Scientist: What surface does this 77-residue minibinder cover on 50S ribosomal protein L17 from Candidatus Saccharibacteria?

The target is: MHRHGYKGRKFGRETDQRRALLRGLMCSLIKYQAITVTLARAKEMRRGTEKLVTIAKKGGLANRRLLISRLDNLEVADLLMDVIAPQIKRNSGYLRIERTGFRKGDHAEMATISFVDSINLDLKKEAK

The starting binder is: SSEESRANIEELREQFLYIMKKLEEAGASPEQKREAIAFYAKDLSDVEQYAGEAAAELTKEFRKLMASYLEAVEASQ

Predicted complex (target, then binder):
Amino acid sequence: MHRHGYKGRKFGRETDQRRALLRGLMCSLIKYQAITVTLARAKEMRRGTEKLVTIAKKGGLANRRLLISRLDNLEVADLLMDVIAPQIKRNSGYLRIERTGFRKGDHAEMATISFVDSINLDLKKEAK
Amino acid sequence: SSEESRANIEELREQFLYIMKKLEEAGASPEQKREAIAFYAKDLSDVEQYAGEAAAELTKEFRKLMASYLEAVEASQ
């Protein structure tokens, strides 16, 4: 029971906001294969995204439902499970982080996070 | 905090701009651009619901930015 109050308390909103941001960034990485974020954010999302890759590589309906729930995005979950995960040969270390400098955020160090394996999205392009 | 909420919105905006630049450089189709704009509009809505008034001005500016990108995409068809 959420009696002490989701409403009127500001602390839960910041945690939920951060969680929503990270979920969106993970979806973005899956959808676009490489994104540039702060180094701290790249490290956070690497952990979360690699867990999802492991789930996707296991396959099956239960794991698909878990991906959909975690990503809150059916299309991205299906992309990860049906297109990306089958092309990943590794059993761990699926993502690379490369520092790209620090600007635009007053000293925030930026990094590109991307999949180590080359992912071919031809299935989408060849969806004829 | 208010500062964290604004930083989160700014981070999302930077990500949107990066992706739109990447799509432009790759010669992405209007459909791919529309999809990206819709994707980030959803992300903004998900984050915004927890931001309160602290980030309201940034959210408003970000929506105007996305709208201008969408207008450009529609004009190209």

Colleague: Two binder helices lie across a mostly helical face, with target Ala20, Leu21 and Leu25 in the middle, charged residues around them and a strand at one side. All effects on binding described here, like the structures, are computed rather than measured. Each design is compared with the template, meaning the best design so far.

Scientist: What comes of changing binder Ser5 to Glu and Ala51 to Ser?

Colleague: The modelled interface improves greatly. Ser5 hydrogen-bonds to target Gln17; Glu5 packs against it, makes a backbone hydrogen bond and adds a salt bridge to target Arg13, despite the like charge of target Glu14 nearby. Ser51 hydrogen-bonds to Gln17, which Ala51 only grazes, and binder Glu14 gains a salt bridge to target Arg103. Neither edit can be credited alone, and both enter the template.

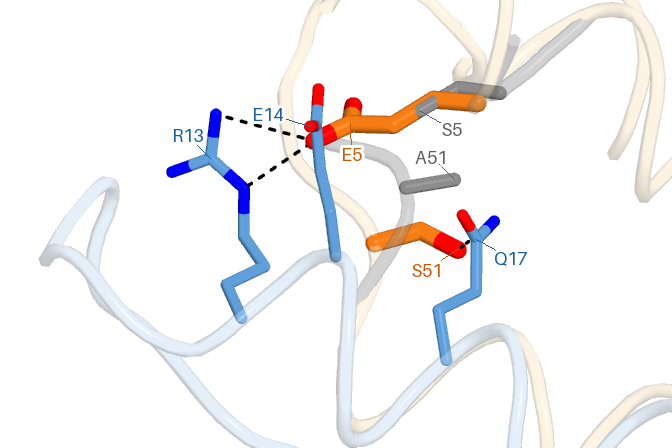
Ser5 to Glu and Ala51 to Ser near target Arg13, Glu14 and Gln17, with old side chains gray, new ones orange and target residues blue. Here and below, any dashes link polar atoms that lie close in one sampled model; the text counts only contacts that most of the models share.

Scientist: And binder Phe39 to Ser?

Colleague: That is predicted to be very harmful. Phe39 rests against target Cys27, Ser28 and Lys31, whereas with serine the binder cannot be placed reliably. A small polar side chain probably leaves that patch uncovered.

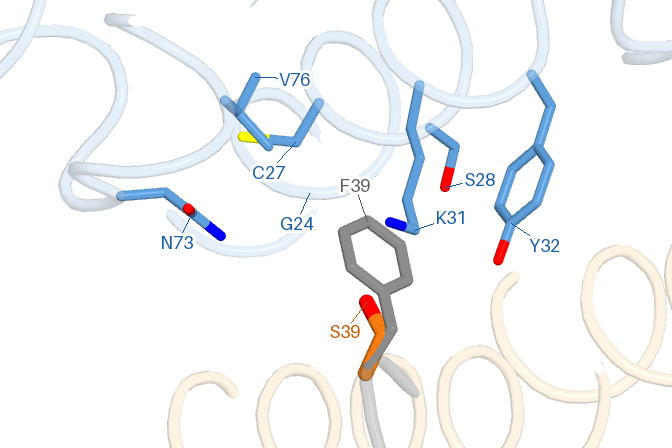
Phe39 to Ser, overlaid on the template's pose, near target Cys27, Ser28 and Lys31.

Scientist: What about binder Glu5 to Phe with Phe39 to His?

Colleague: The modelled interface deteriorates sharply. Phe5 still lies against target Gln17 but loses the backbone hydrogen bond and the Arg13 salt bridge. His39 keeps contact with target Cys27 and Lys31 and hydrogen-bonds to Ser28. The lost charge, the more polar ring or both could be responsible.

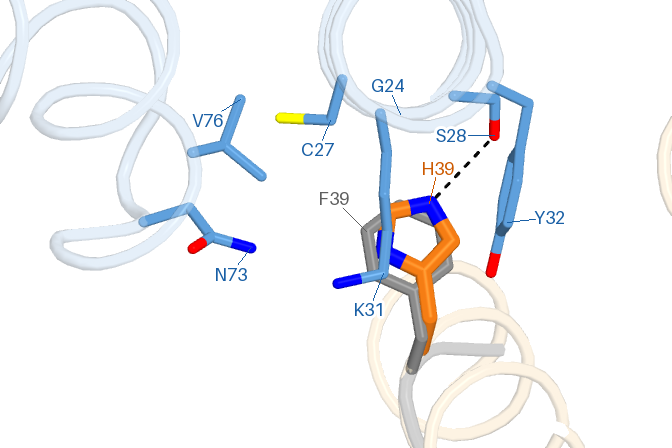
Phe39 to His beside target Cys27, Ser28 and Lys31.

Scientist: How does binder Glu5 to Leu fare?

Colleague: It is predicted to be very harmful. Leu5 packs against target Glu14 and Gln17 and keeps the backbone hydrogen bond, while binder Asn8 gains a hydrogen bond to target Arg41. Leucine cannot pair with target Arg13, however, which suggests that the salt bridge outweighs these gains.

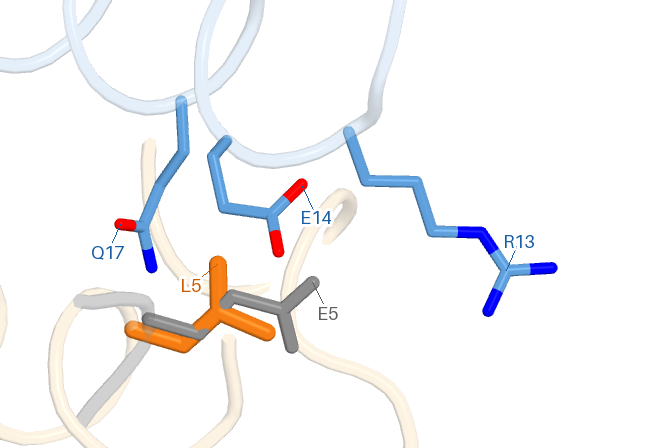
Glu5 to Leu with target Arg13, Glu14 and Gln17.

Scientist: What does binder Gln49 to Lys do?

Colleague: The modelled interface deteriorates. Gln49 hydrogen-bonds to target His2, while lysine finds no lasting partner. That loss may contribute, though contacts alone do not establish the cause.

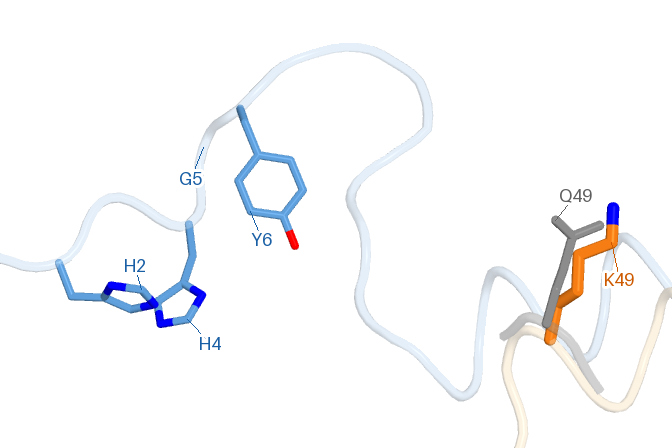
Gln49 to Lys near target His2, His4, Gly5 and Tyr6.

Scientist: And binder Tyr18 to Phe together with Ser51 to Glu?

Colleague: The pair is predicted to be very harmful. In the template, Tyr18 lies on target strand residues Ile35 and Thr36, and Ser51 hydrogen-bonds to target Gln17. This design has no dependable pose, so removing the tyrosine hydroxyl cannot be separated from putting a larger, charged residue in the loop.

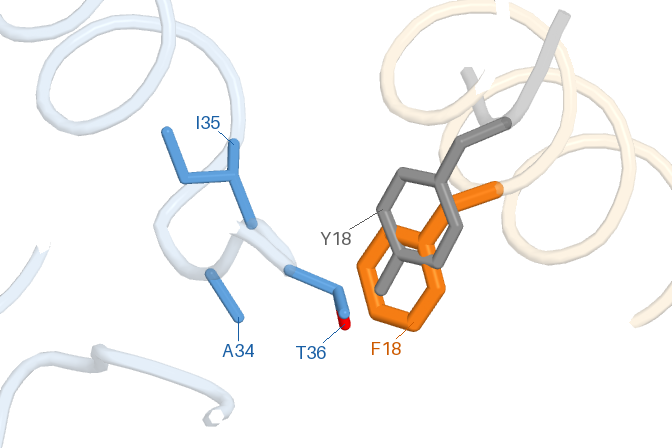
Tyr18 to Phe beside target Ala34, Ile35 and Thr36.

Scientist: What follows from binder Ser1 to Glu and Asp43 to Ile?

Colleague: The modelled interface deteriorates greatly. Ser1 makes a backbone hydrogen bond to target Glu14, and Asp43 sits against target Gly24; after the edits, the binder's placement is uncertain. Branched isoleucine might crowd the target helix, or Glu1 might repel Glu14, but both are conjectures.

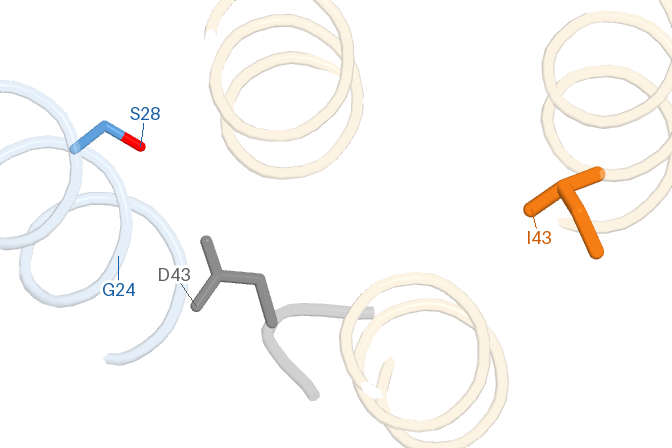
Asp43 to Ile, overlaid on the template's pose, near target Gly24 and Ser28.

Scientist: How about binder Asn8 to Leu?

Colleague: It is predicted to be harmless, with no clear gain. Asn8 hydrogen-bonds to target Gln17 and contacts Leu21, whereas Leu8 packs against Gln17 and Arg18. Binder Glu5 also loses its backbone hydrogen bond to Gln17. New packing may offset the lost polar contacts, and the template keeps Asn8.

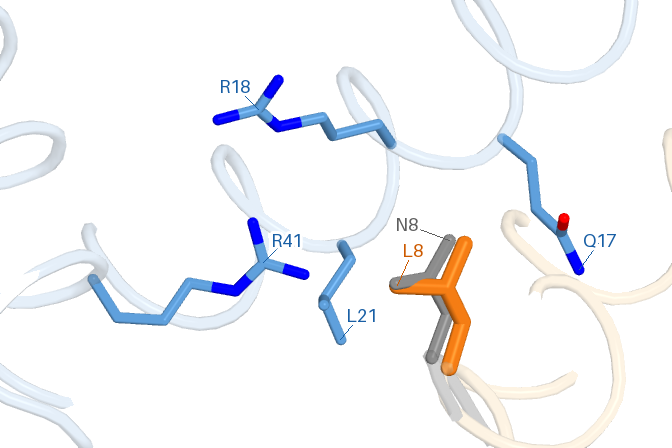
Asn8 to Leu among target Gln17, Arg18, Leu21 and Arg41.

Scientist: What happens with binder Gln49 to Arg?

Colleague: The modelled interface holds about level, and Gln49 stays. Like lysine, arginine gives up the hydrogen bond to target His2 without a stable replacement. That bond therefore seems dispensable, and the contacts do not explain why the two positive residues differ.

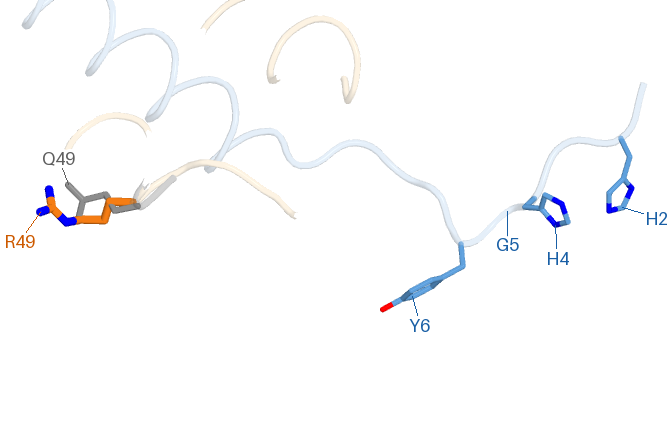
Gln49 to Arg near target His2, His4, Gly5 and Tyr6.

Scientist: And binder Phe39 to Leu?

Colleague: This edit is predicted to be helpful, and it joins the template. Where the ring presses against target Cys27, Ser28 and Lys31, leucine only brushes them, along with Tyr32 and Asn73. Given the serine result, the site may prefer a hydrophobic side chain of moderate bulk, though lighter contact does not itself explain the gain.

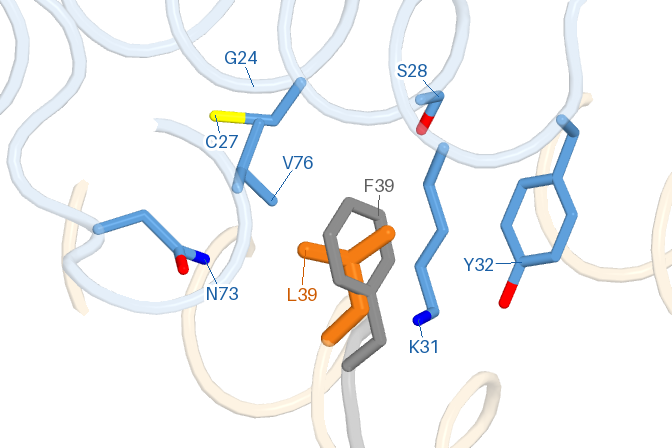
Phe39 to Leu with target Cys27, Ser28, Lys31, Tyr32 and Asn73.

Scientist: What about binder Lys42 to Asp with Asp43 to Ser?

Colleague: Together they are predicted to be very harmful. Lys42 holds target loop residue Asp72 through packing, a salt bridge and a hydrogen bond to its backbone, while Asp43 meets target Gly24. No reliable arrangement emerges for this design. Asp42 would plausibly repel Asp72, although Ser43 may also matter.

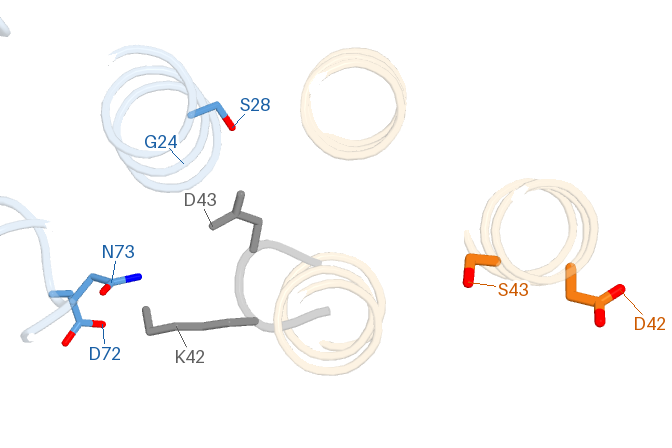
Lys42 to Asp and Asp43 to Ser, overlaid on the template's pose, near target Gly24, Ser28, Asp72 and Asn73.

Scientist: How does binder Tyr40 to Phe turn out?

Colleague: The modelled interface improves, so Phe40 is carried forward. Tyrosine hydrogen-bonds to target Ser28, which phenylalanine merely skims. Perhaps that bond does not repay the cost of taking the hydroxyl out of water, but no new contact accounts for the result.

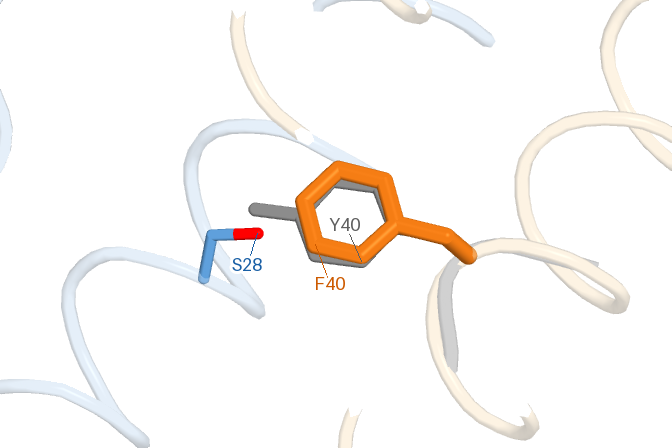
Tyr40 to Phe beside target Ser28.

Scientist: What of binder Tyr18 to Met and Val47 to Met?

Colleague: The pair is predicted to be helpful, and both enter the template. Met18 keeps tyrosine's packing against target Thr36 but loses the hydrogen bond to it and the contact with Ile35. Met47 covers target Gln17, Ala20 and Leu21 just as valine does, while binder Tyr50 loses contact with Ala20. Flexible methionines may fit these surfaces better, but their separate contributions are unknown.

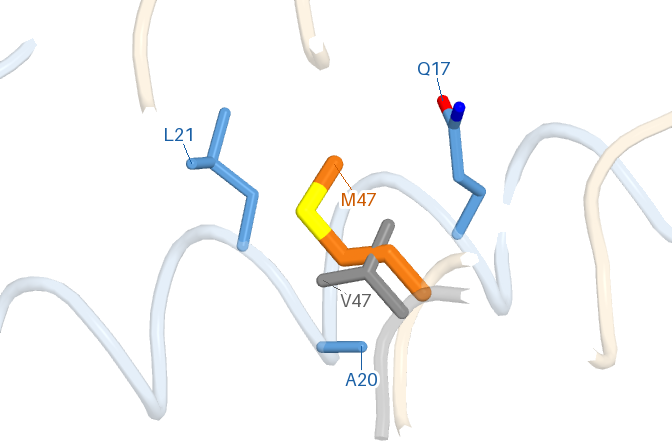
Val47 to Met with target Gln17, Ala20 and Leu21.

Scientist: And binder Glu5 to Gln with Glu11 to Asp?

Colleague: The modelled interface deteriorates severely. Glu5 pairs with target Arg13, and Glu11 pairs with target Arg41 while touching Leu21. The edited binder has no trustworthy placement. Neutralizing one acid and shortening the other could weaken both salt bridges.

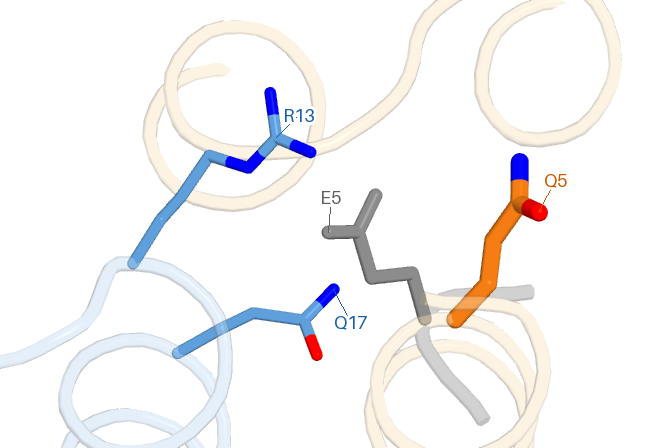
Glu5 to Gln, overlaid on the template's pose, near target Arg13 and Gln17.

Scientist: What does binder Ile9 to Val change?

Colleague: Very little: it is predicted to be harmless. Either residue only grazes target Gln17, so trimming one carbon probably costs the interface little. The template retains Ile9.

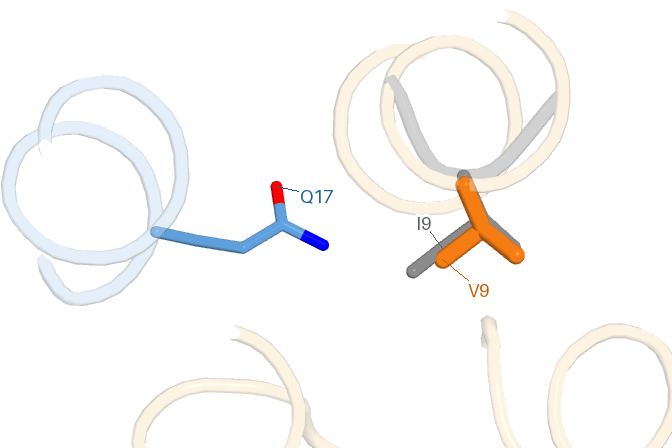
Ile9 to Val beside target Gln17.

Scientist: How about binder Glu5 to Ala and Met47 to Leu?

Colleague: That combination is predicted to be very harmful. Alanine cannot make Glu5's salt bridge to target Arg13, and branched leucine may fit target Gln17, Ala20 and Leu21 differently from methionine. The pose is too uncertain to show new contacts. Losing the charge fits the other results at position 5, but Leu47 is not isolated.

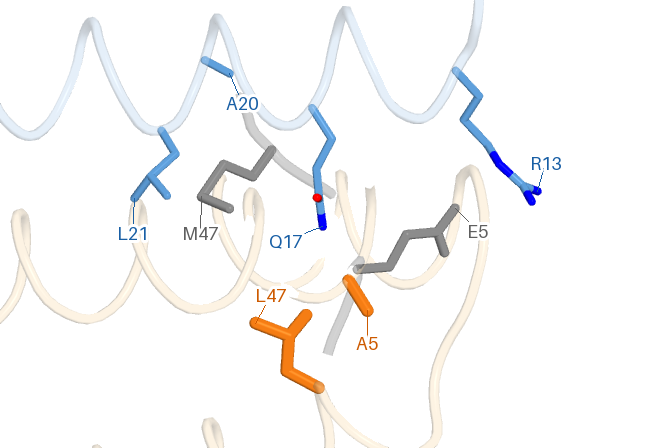
Glu5 to Ala and Met47 to Leu, overlaid on the template's pose, near target Arg13, Gln17, Ala20 and Leu21.

Scientist: Which design is best overall?

Colleague: The one carrying Ser5 to Glu, Tyr18 to Met, Phe39 to Leu, Tyr40 to Phe, Val47 to Met and Ala51 to Ser. Its interface is confidently predicted and far better than the starting one.

Its sequence is: SSEEERANIEELREQFLMIMKKLEEAGASPEQKREAIALFAKDLSDMEQYSGEAAAELTKEFRKLMASYLEAVEASQ

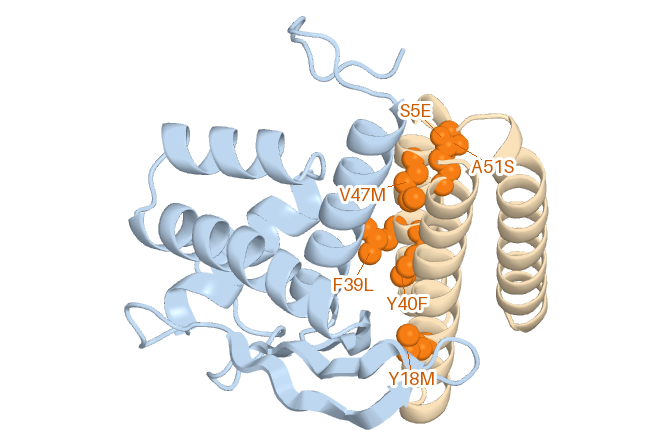
The whole final complex, with the target pale blue, the binder pale orange and side chains that differ from the start as orange spheres.

Scientist: So what does this target want from a binder?

Colleague: The predictions favor complementary charges around a hydrophobic middle. Binder Glu5 pairs with target Arg13, Glu11 with Arg41, Glu35 with Lys31, and Lys42 with Asp72. Glu5 has the best support, since every design replacing it in the template fares much worse. Binder Asn8 and Ser51 hydrogen-bond to target Gln17, although leucine is tolerated at position 8, and binder Gln15 and Lys22 hydrogen-bond to the target strand's backbone.

In the middle, binder Leu12 and Met47 cover target Leu21. The predictions favor leucine at binder position 39 and phenylalanine at 40, both near target Ser28, and methionines at 18 and 47 as a pair. They argue against serine at 39, lysine at 49 and losing the acid at 5. Reversing the charge at 42, shortening Glu11 or replacing Asp43 also looks risky, though that evidence comes only from combined edits.